Design review: a helical minibinder against the arginine-rimmed hydrophobic groove of cingulin

The site on cingulin addressed here is helical, and it poses a mixed chemical problem. A long strip of leucine, isoleucine, methionine and phenylalanine needs to be covered by greasy side chains, but arginines and glutamates line its edges and punish a poorly placed charge. A binder has to bury enough hydrophobic surface to hold on while keeping its polar groups where the target can answer them. The binder was an 87-residue helical minibinder, and each candidate carried a few swaps on the best design so far, called the template.

Every structure and every outcome below was computed with a model that scores the interface; nothing was measured, and whether any of these designs really binds is unknown.

Target, cingulin (possibly one domain of it): MVQGTIEDLTVAIRQKESELLDREADYARTNRCLEEKMRDLYDRRHYLANILEQEGERMRQFLIHHDAGQEEAESFYRRIYELQDEAERTYKNLLCDLEEELEESKRLFFRERDQLETELHDLRRCYYDD
Starting binder, the first template: DDDEDEEDEEVIDKLMKFVDKLKKKADSDDDSDDEELIEEVYEILIALIKLFLNSPSIHKIEKVLQQVFFDLFILLFKANRKKKKKK

Modelled complex:
């Protein structure tokens, strides 16, 4: 009977080591992708804020050119504030979604890594206890 | 120019057609629709803001957002001036 032969254990150890390396590479790639998305979202938040500010200033000049009174101008400014608030709320919701993806990716990876390392440890013990 | 997301293009096209429909509606003499019209265009601006933050097609969405923003404020300006005339 040749169950648990040295050759079988060597192959299983190599397979587990390769699996661990593959999971580490997948996690690094996923992590980098999510972090890039978070940086891009942060940049878009600032770009959008600048657009809304610039359009608000254009409308202020338009209102002055047409002799808008204080009440008329304030209704426009209220709409601009509402859009700025909505932009900020949307950013925060999207960022929260990305942070949740990052935490889930981290949780899944470390759980799988711990399982693979335990299995690898057990295989190595069998190999040396022959 | 680097526009690889066809779903964003389709959504933008639908929104712009809806804005054009609202602009034609605003040209009517019916004052009672002006406040409803303004809220509909405001909802379109919100949708464009969400698309801008979530879409790869940033440059095209930027131009569309600026266009619709201006259209909304012109509509609000005209509606407020109509109310003043009636008083």
């Amino acid at each position: 009977m040749v169950q648990g032969t040295i050759e079988d254990l060597t192959v299983a150890i190599r397979q587990k080591e390769s699996e661990l390396l593959d999971r580490e590479a997948d996690y690094a790639r996923t992590n980098r992708c999510l972090e890039e998305k978070m940086r891009d979202l942060y940049d878009r938040r600032h770009y959008l804020a600048n657009i809304l500010e610039q359009e608000g200033e254009r409308m202020r000049q338009f209102l002055i050119h047409h002799d808008a009174g204080q009440e008329e101008a304030e209704s426009f400014y209220r709409r601009i504030y509402e859009l700025q608030d909505e932009a900020e709320r949307t950013y925060k919701n999207l960022l929260c979604d990305l942070e949740e993806e990052l935490e889930e990716s981290k949780r899944l990876f470390f759980r799988e890594r711990d399982q693979l390392e335990t299995e690898l440890h057990d295989l190595r013990r069998c190999y040396y206890d022959d | 120019d680097d526009d690889e997301d066809e779903e964003d293009e389709e959504v933008i096209d639908k929104l712009m057609k809806f804005v054009d429909k609202l602009k034609k509606k605003a040209d009517s003499d019916d004052d009672s629709d002006d406040e409803e019209l303004i809220e509909e265009v405001y909802e379109i601006l919100i949708a464009l803001i969400k698309l801008f933050l979530n879409s790869p097609s940033i440059h095209k969405i930027e131009k569309v957002l600026q266009q619709v923003f201006f259209d909304l404020f012109i509509l609000l300006f005209k509606a407020n001036r109509k109310k003043k005339k009636k008083k």

In the starting model, the binder's helices 2 and 3 made the contacts. From helix 2, F52 and L53 lay around target residues R44 and L48, I49 reached L83 and A87, and E39 formed a salt bridge with R79. From helix 3, F69, F70 and F73 covered the target's M59 and its neighbors, F77 sat against F62, H66 and F76, and R81 paired with E72.

The first candidate carried D3E/S57I/E62L, and its predicted binding was far weaker than the template's. D3 and S57 had no settled contact with the target before or after. On helix 3, E62 had hydrogen-bonded to target Y47 and rested on Y47 and I51; L62 kept only I51. Losing a polar partner for the tyrosine may have contributed, but the contacts do not account for so large a drop. The template was unchanged.

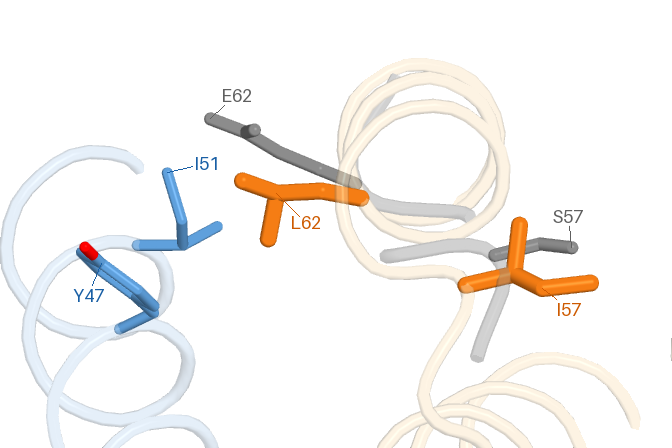
E62L and S57I, with the old side chains in gray, the new ones in orange and target residues Y47 and I51 in blue. Dashes in these pictures mark polar contacts in a single prediction; the text counts only contacts that most of the models share.

The binder bearing E39D/F69Q/F70L was predicted to underperform the template by a wide margin. D39 kept the salt bridge to target R79. On helix 3, F69 had covered L52, E55, M59 and L83, while Q69 held only E55; F70 had touched M59, and L70 lost that contact. The likely problem was a polar amide replacing an aromatic ring in a greasy patch, though F70L could have shared in the loss. The template stayed as it was.

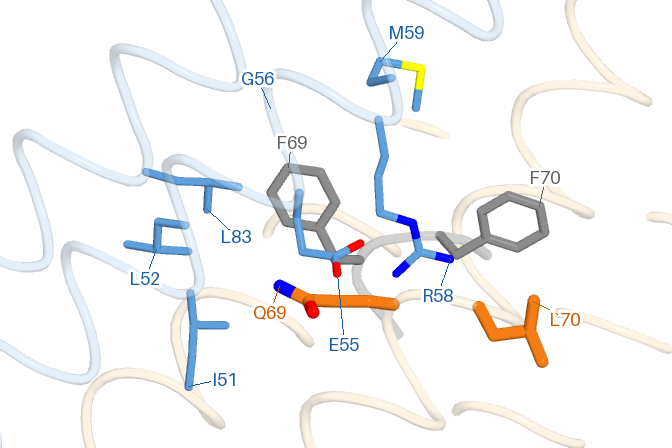
F69Q and F70L, shown with target residues I51, L52, E55, G56, R58, M59 and L83.

L53R/Q66M on the binder: predicted binding was far down against the template. L53, on helix 2, had nestled among target L41, R44, L48 and T90. R53 gave those up except T90 and turned toward Y91 and L94. On helix 3, M66 made only loose contacts around E55. A plausible reason is that a charged side chain could not replace leucine's hydrophobic contacts, although Q66M was not tested apart. The design was not carried forward.

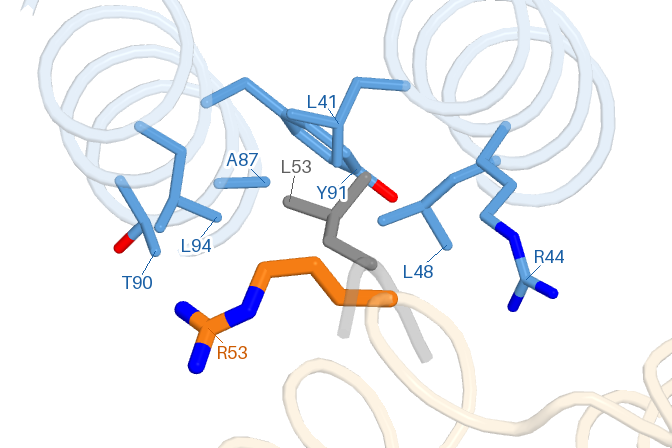
L53R, shown with target residues L41, R44, L48, A87, T90, Y91 and L94.

Next came the E39N/I74V/F77N variant, whose modelled binding was on par with the template's. N39 exchanged a salt bridge with target R79 for a hydrogen bond. On helix 3, V74 lost its contact with F62, while N77 kept F62, dropped F76 and hydrogen-bonded to H66. The retained contact and new polar ones may have offset the lost hydrophobic surface. With no gain predicted, the template stood.

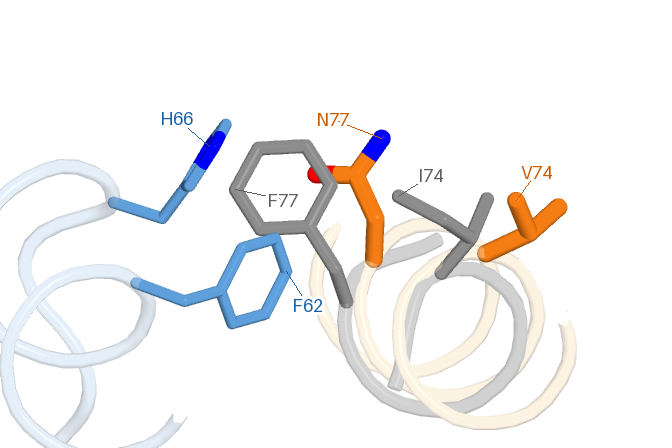
F77N and I74V, with the old binder laid onto the new pose and target residues F62 and H66 drawn.

The binder bearing S55P/L76K was predicted to underperform the template, plainly but not drastically. In the loop after helix 2, S55 had used its backbone to hydrogen-bond with target R44; P55 only rested against that arginine. On helix 3, L76 had touched F76, whereas K76 reached M59 and formed a salt bridge with E72. The new ion pair evidently did not make up for the losses in the model, but which swap cost more is unresolved. The template was kept.

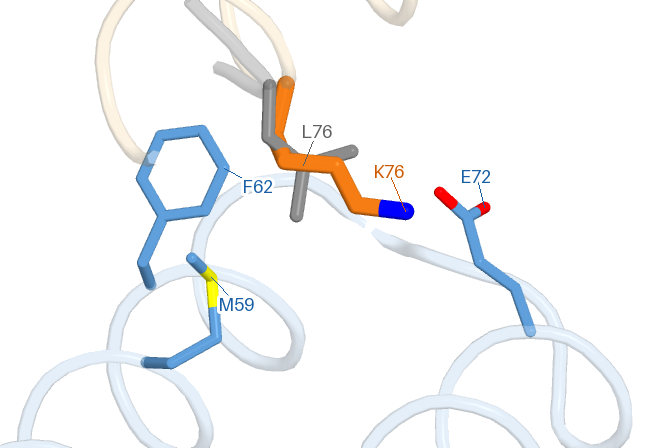
L76K, with the old binder laid onto the new pose and target residues M59, F62 and E72 drawn.

E10K/N54M on the binder: predicted binding was flat against the template. Position 10, on helix 1, was away from the target in both versions. At the end of helix 2, M54 touched target L94 just as N54 had. An unchanged contact fits an unchanged prediction, and the template did not move.

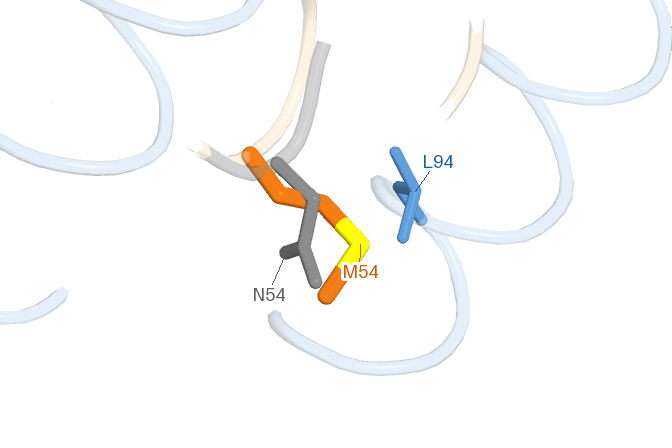
N54M, shown with target residue L94.

The Y42W/F52V/N54Y variant was then assessed, and its binding was predicted to match the template's. All three positions are on helix 2. W42 still lay against target R79 and L83, and Y54 brushed R44 and L94. V52 kept its backbone hydrogen bond to R44 and its contacts with Y47 and L48, but gave up I51. The smaller hydrophobic residue probably still covered enough of the groove. The template was retained.

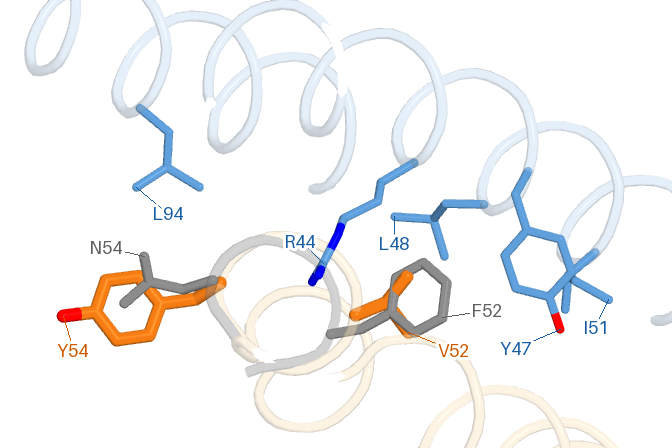
F52V and N54Y, shown with target residues R44, Y47, L48, I51 and L94.

The binder bearing I38Y/F52R/E62K was predicted to fall far below the template. Y38 made only glancing contact with target F76 and R79. R52 sat close to R44, like charge near like charge, and lost L48 and I51. K62 still lay against Y47 and I51 but no longer hydrogen-bonded to Y47. Charge repulsion and lost hydrophobic contact at position 52 offer a reasonable explanation, though the three swaps came together. The template was untouched.

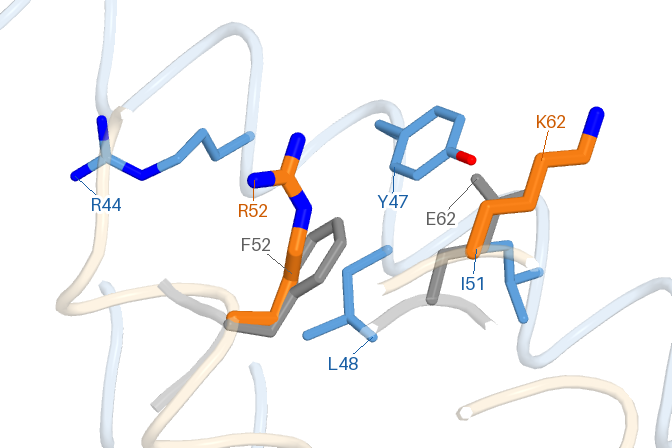
F52R and E62K, shown with target residues R44, Y47, L48 and I51.

E39N/F52W on the binder: predicted binding was flat against the template. N39 again hydrogen-bonded to target R79 in place of the salt bridge. W52 held R44, Y47 and L48, let go of I51, and added a side-chain hydrogen bond to the backbone of R44. Another uncharged aromatic apparently suited this spot about as well as phenylalanine. The template carried on unchanged.

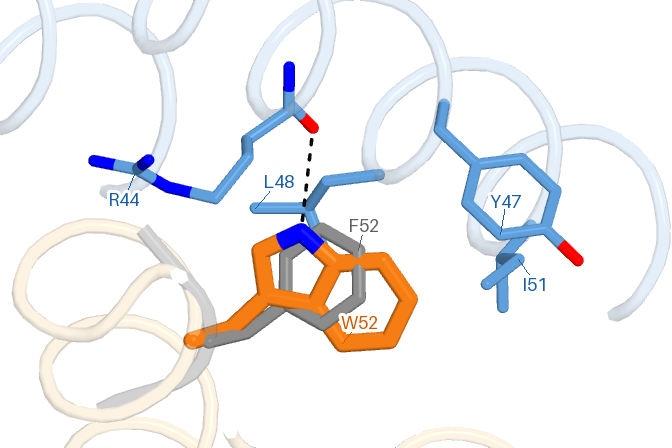
F52W, shown with target residues R44, Y47, L48 and I51.

For the E39L/L45V/I74L variant, binding was predicted to be on par with the template's. L39 gave up the salt bridge and only grazed target R79. On helix 2, V45 stayed against L83, and on helix 3, L74 stayed against F62. Exchanging one aliphatic side chain for another probably cost little because both contacts survived. The template remained in place.

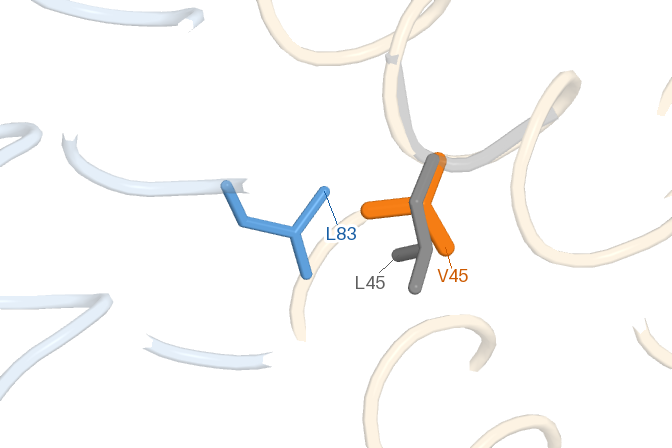
L45V, shown with target residue L83.

The binder bearing Y42K/P56E/Q66P was predicted to outperform the template, and it became the new template. On helix 2, Y42 had touched target R79, E82 and L83; K42 kept only R79, another positive charge. E56, in the loop, still skimmed R44. On helix 3, P66 kept E55 and added I51, while F69 gained L48 and I51. The broader hydrophobic contact may have helped, but the salt bridges from E39 and K84 were lost, so the contacts explain the gain only in part. No single swap can claim it.

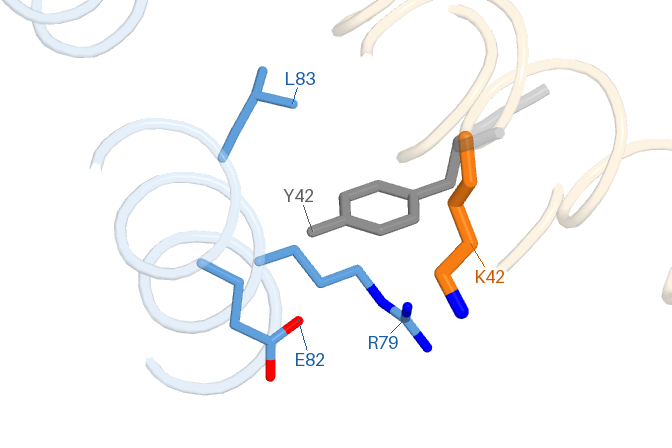
Y42K, shown with target residues R79, E82 and L83.

I49M/F77S on the binder: predicted binding was down against the new template. M49, on helix 2, kept target L48, L83 and A87 and added L52 and E86. On helix 3, F77 had spanned F62, L63, H66, A68, E72 and F76; S77 retained only a hydrogen bond to E72. Serine is probably too small and polar to replace that ring, although the pair was not separated. The candidate was set aside.

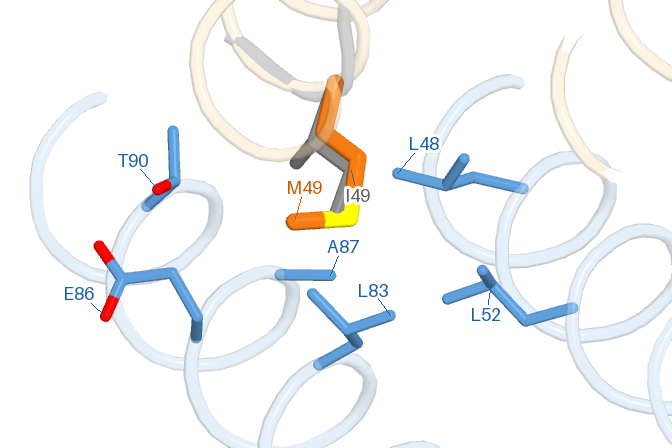
I49M, shown with target residues L48, L52, L83, E86, A87 and T90.

The F52H/E62Q variant followed, and its modelled binding was on par with the template's. H52 kept its contacts with target R44, Y47 and L48, along with the backbone hydrogen bond to R44, and added one from its side chain to the backbone of R44. Q62 also kept its backbone hydrogen bond to Y47. With the local contacts preserved, a flat result was unsurprising. The template stayed.

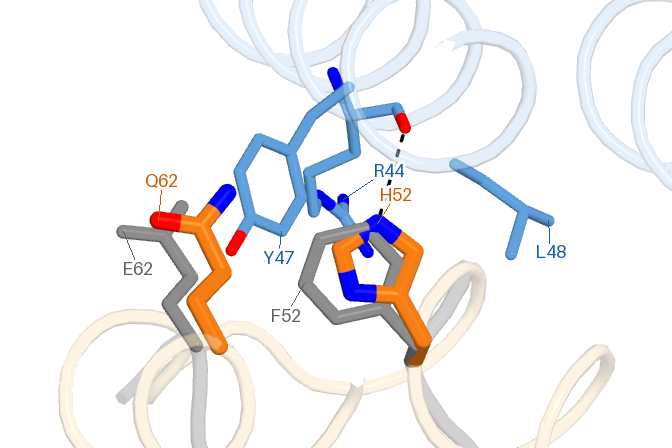
F52H and E62Q, shown with target residues R44, Y47 and L48.

The binder bearing L45V/F73S was predicted to underperform the template by a wide margin. V45 still touched target L83, as it had in an earlier candidate. On helix 3, F73 had covered E55, M59, F76, I80 and L83, and S73 kept only M59 and F76. The loss of a large aromatic side chain from the hydrophobic strip is the likelier cause, though F73S was not tested alone. The template did not change.

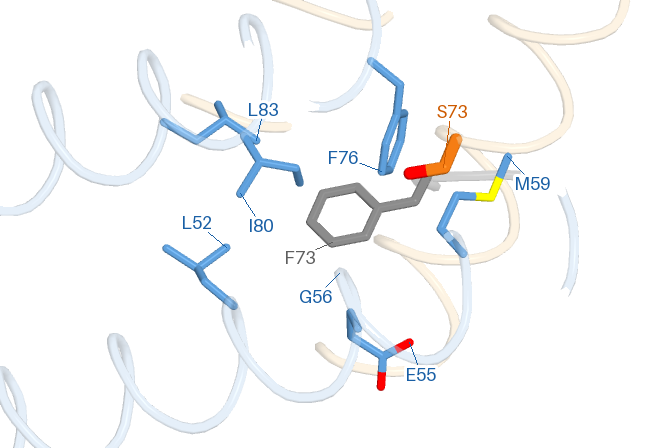
F73S, shown with target residues L52, E55, G56, M59, F76, I80 and L83.

L45Q/F52V on the binder: predicted binding was up against the template, and this design took over as the template. Q45 still lay against target L83 and added a hydrogen bond to R79. V52 kept Y47, L48 and its backbone hydrogen bond to R44, but no longer rested on R44. K42 was no longer listed in a like-charge clash with R79. A polar side chain facing the arginine may have helped, but the two swaps arrived together.

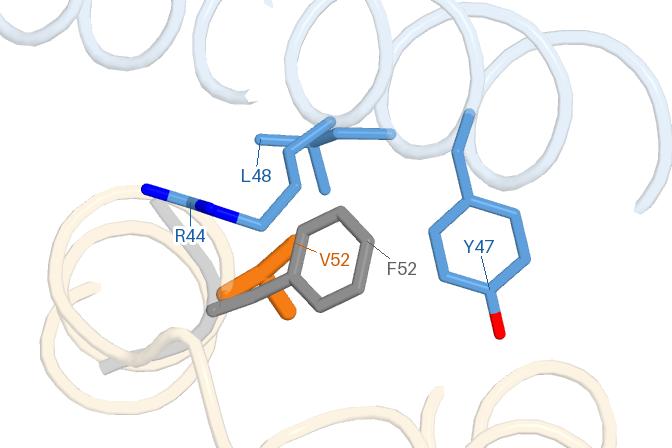
F52V, shown with target residues R44, Y47 and L48.

For the I49V/H59I variant, binding was predicted to be on par with the latest template's. V49 kept target L48, E86 and A87 but lost L83, which I46 picked up. Position 59, on helix 3, had no settled contact either way. The neighboring residue's compensation may explain the flat result. The template was kept.

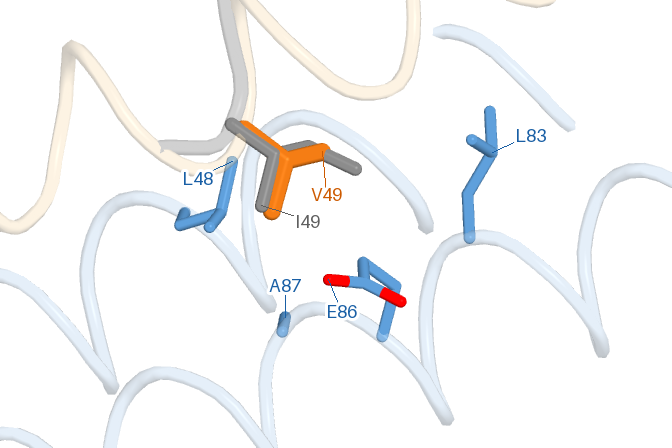
I49V, shown with target residues L48, L83, E86 and A87.

The binder bearing H59I/N80E was predicted to perform like the template. I59 again found no settled contact, while E80, farther along helix 3, gained a hydrogen bond to target S75. Around R44, new hydrogen bonds from S55 and E56 appeared as the one from the backbone of L53 disappeared. One added polar contact at the edge was apparently not enough to shift the prediction. The template was unchanged.

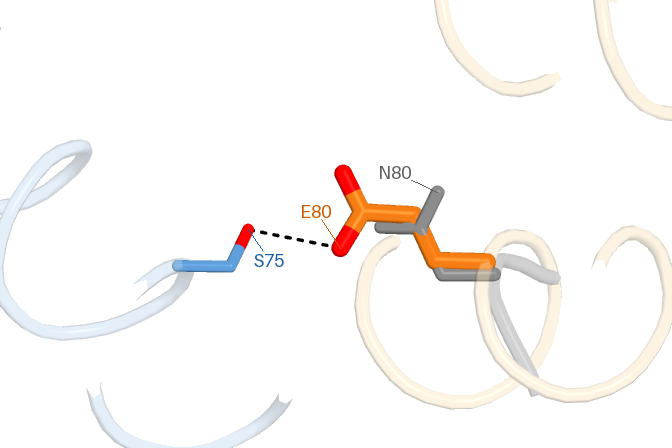
N80E, shown with target residue S75.

H59I/K85A on the binder: predicted binding was flat against the template. Neither position had a settled contact before or after, which fits the result. Nearby, V52 lost Y47 while I58 gained it. The template was not replaced.

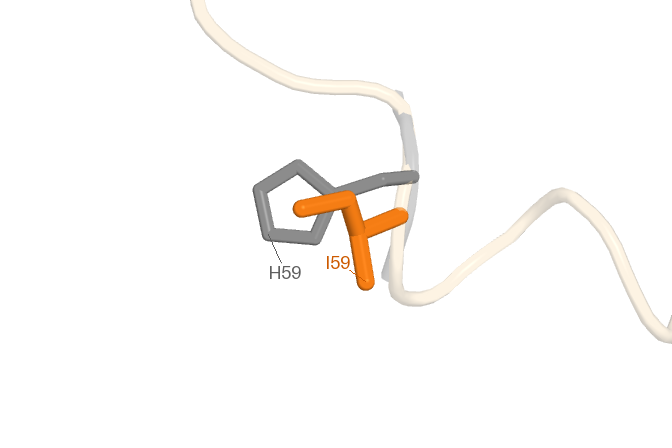
H59I, with no target residue close enough to be drawn.

The best design overall was therefore the L45Q/F52V candidate, built on Y42K/P56E/Q66P and predicted to bind better than the starting design.

Final binder: DDDEDEEDEEVIDKLMKFVDKLKKKADSDDDSDDEELIEEVKEIQIALIKLVLNSESIHKIEKVLPQVFFDLFILLFKANRKKKKKK

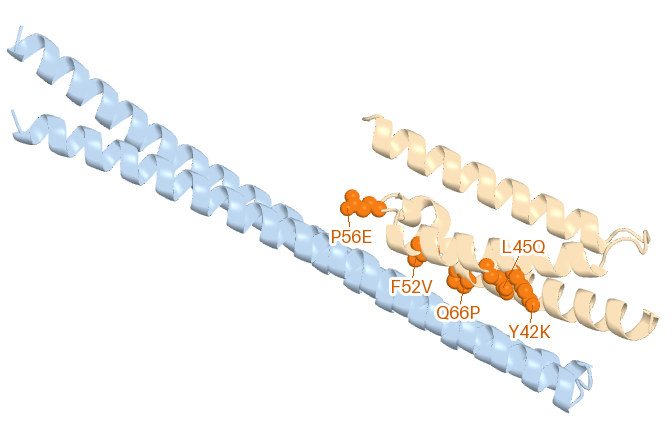
The whole final complex, with the target in pale blue, the binder in pale orange and the side chains that differ from the start as orange spheres.

What the predictions favor for this target is a hydrophobic core with polar groups kept to its edges. On helix 2, position 53 should probably stay leucine, set among target L41, L48, A87 and Y91; arginine there came with a large predicted loss. Position 49 suits an aliphatic side chain, and valine did about as well as isoleucine. Position 52 tolerated phenylalanine, tryptophan, histidine and valine beside R44, but the candidate with arginine fared far worse.

On helix 3, the large aromatics at 69 and 73 appear to carry much of the contact with L52, M59, I80 and L83, and polar replacements accompanied heavy losses. Position 77 is less clear: asparagine was tolerated in one combination, while serine appeared in a weaker one. Position 74 accepted valine or leucine. At 62, glutamine was tolerated, whereas leucine and lysine appeared only in much weaker candidates, so a residue able to hydrogen-bond near Y47 is the safer choice.

At the edge, glutamine at 45 can meet R79 while still touching L83, and proline at 66 belonged to a favorable combination. The salt bridge from position 39 to R79 seems dispensable. Changes at 59 offered little. The main things to avoid are positive charge pressed against R44 and small or polar side chains where the groove wants an aromatic ring. Because swaps were tested in groups, these preferences are best confirmed one position at a time.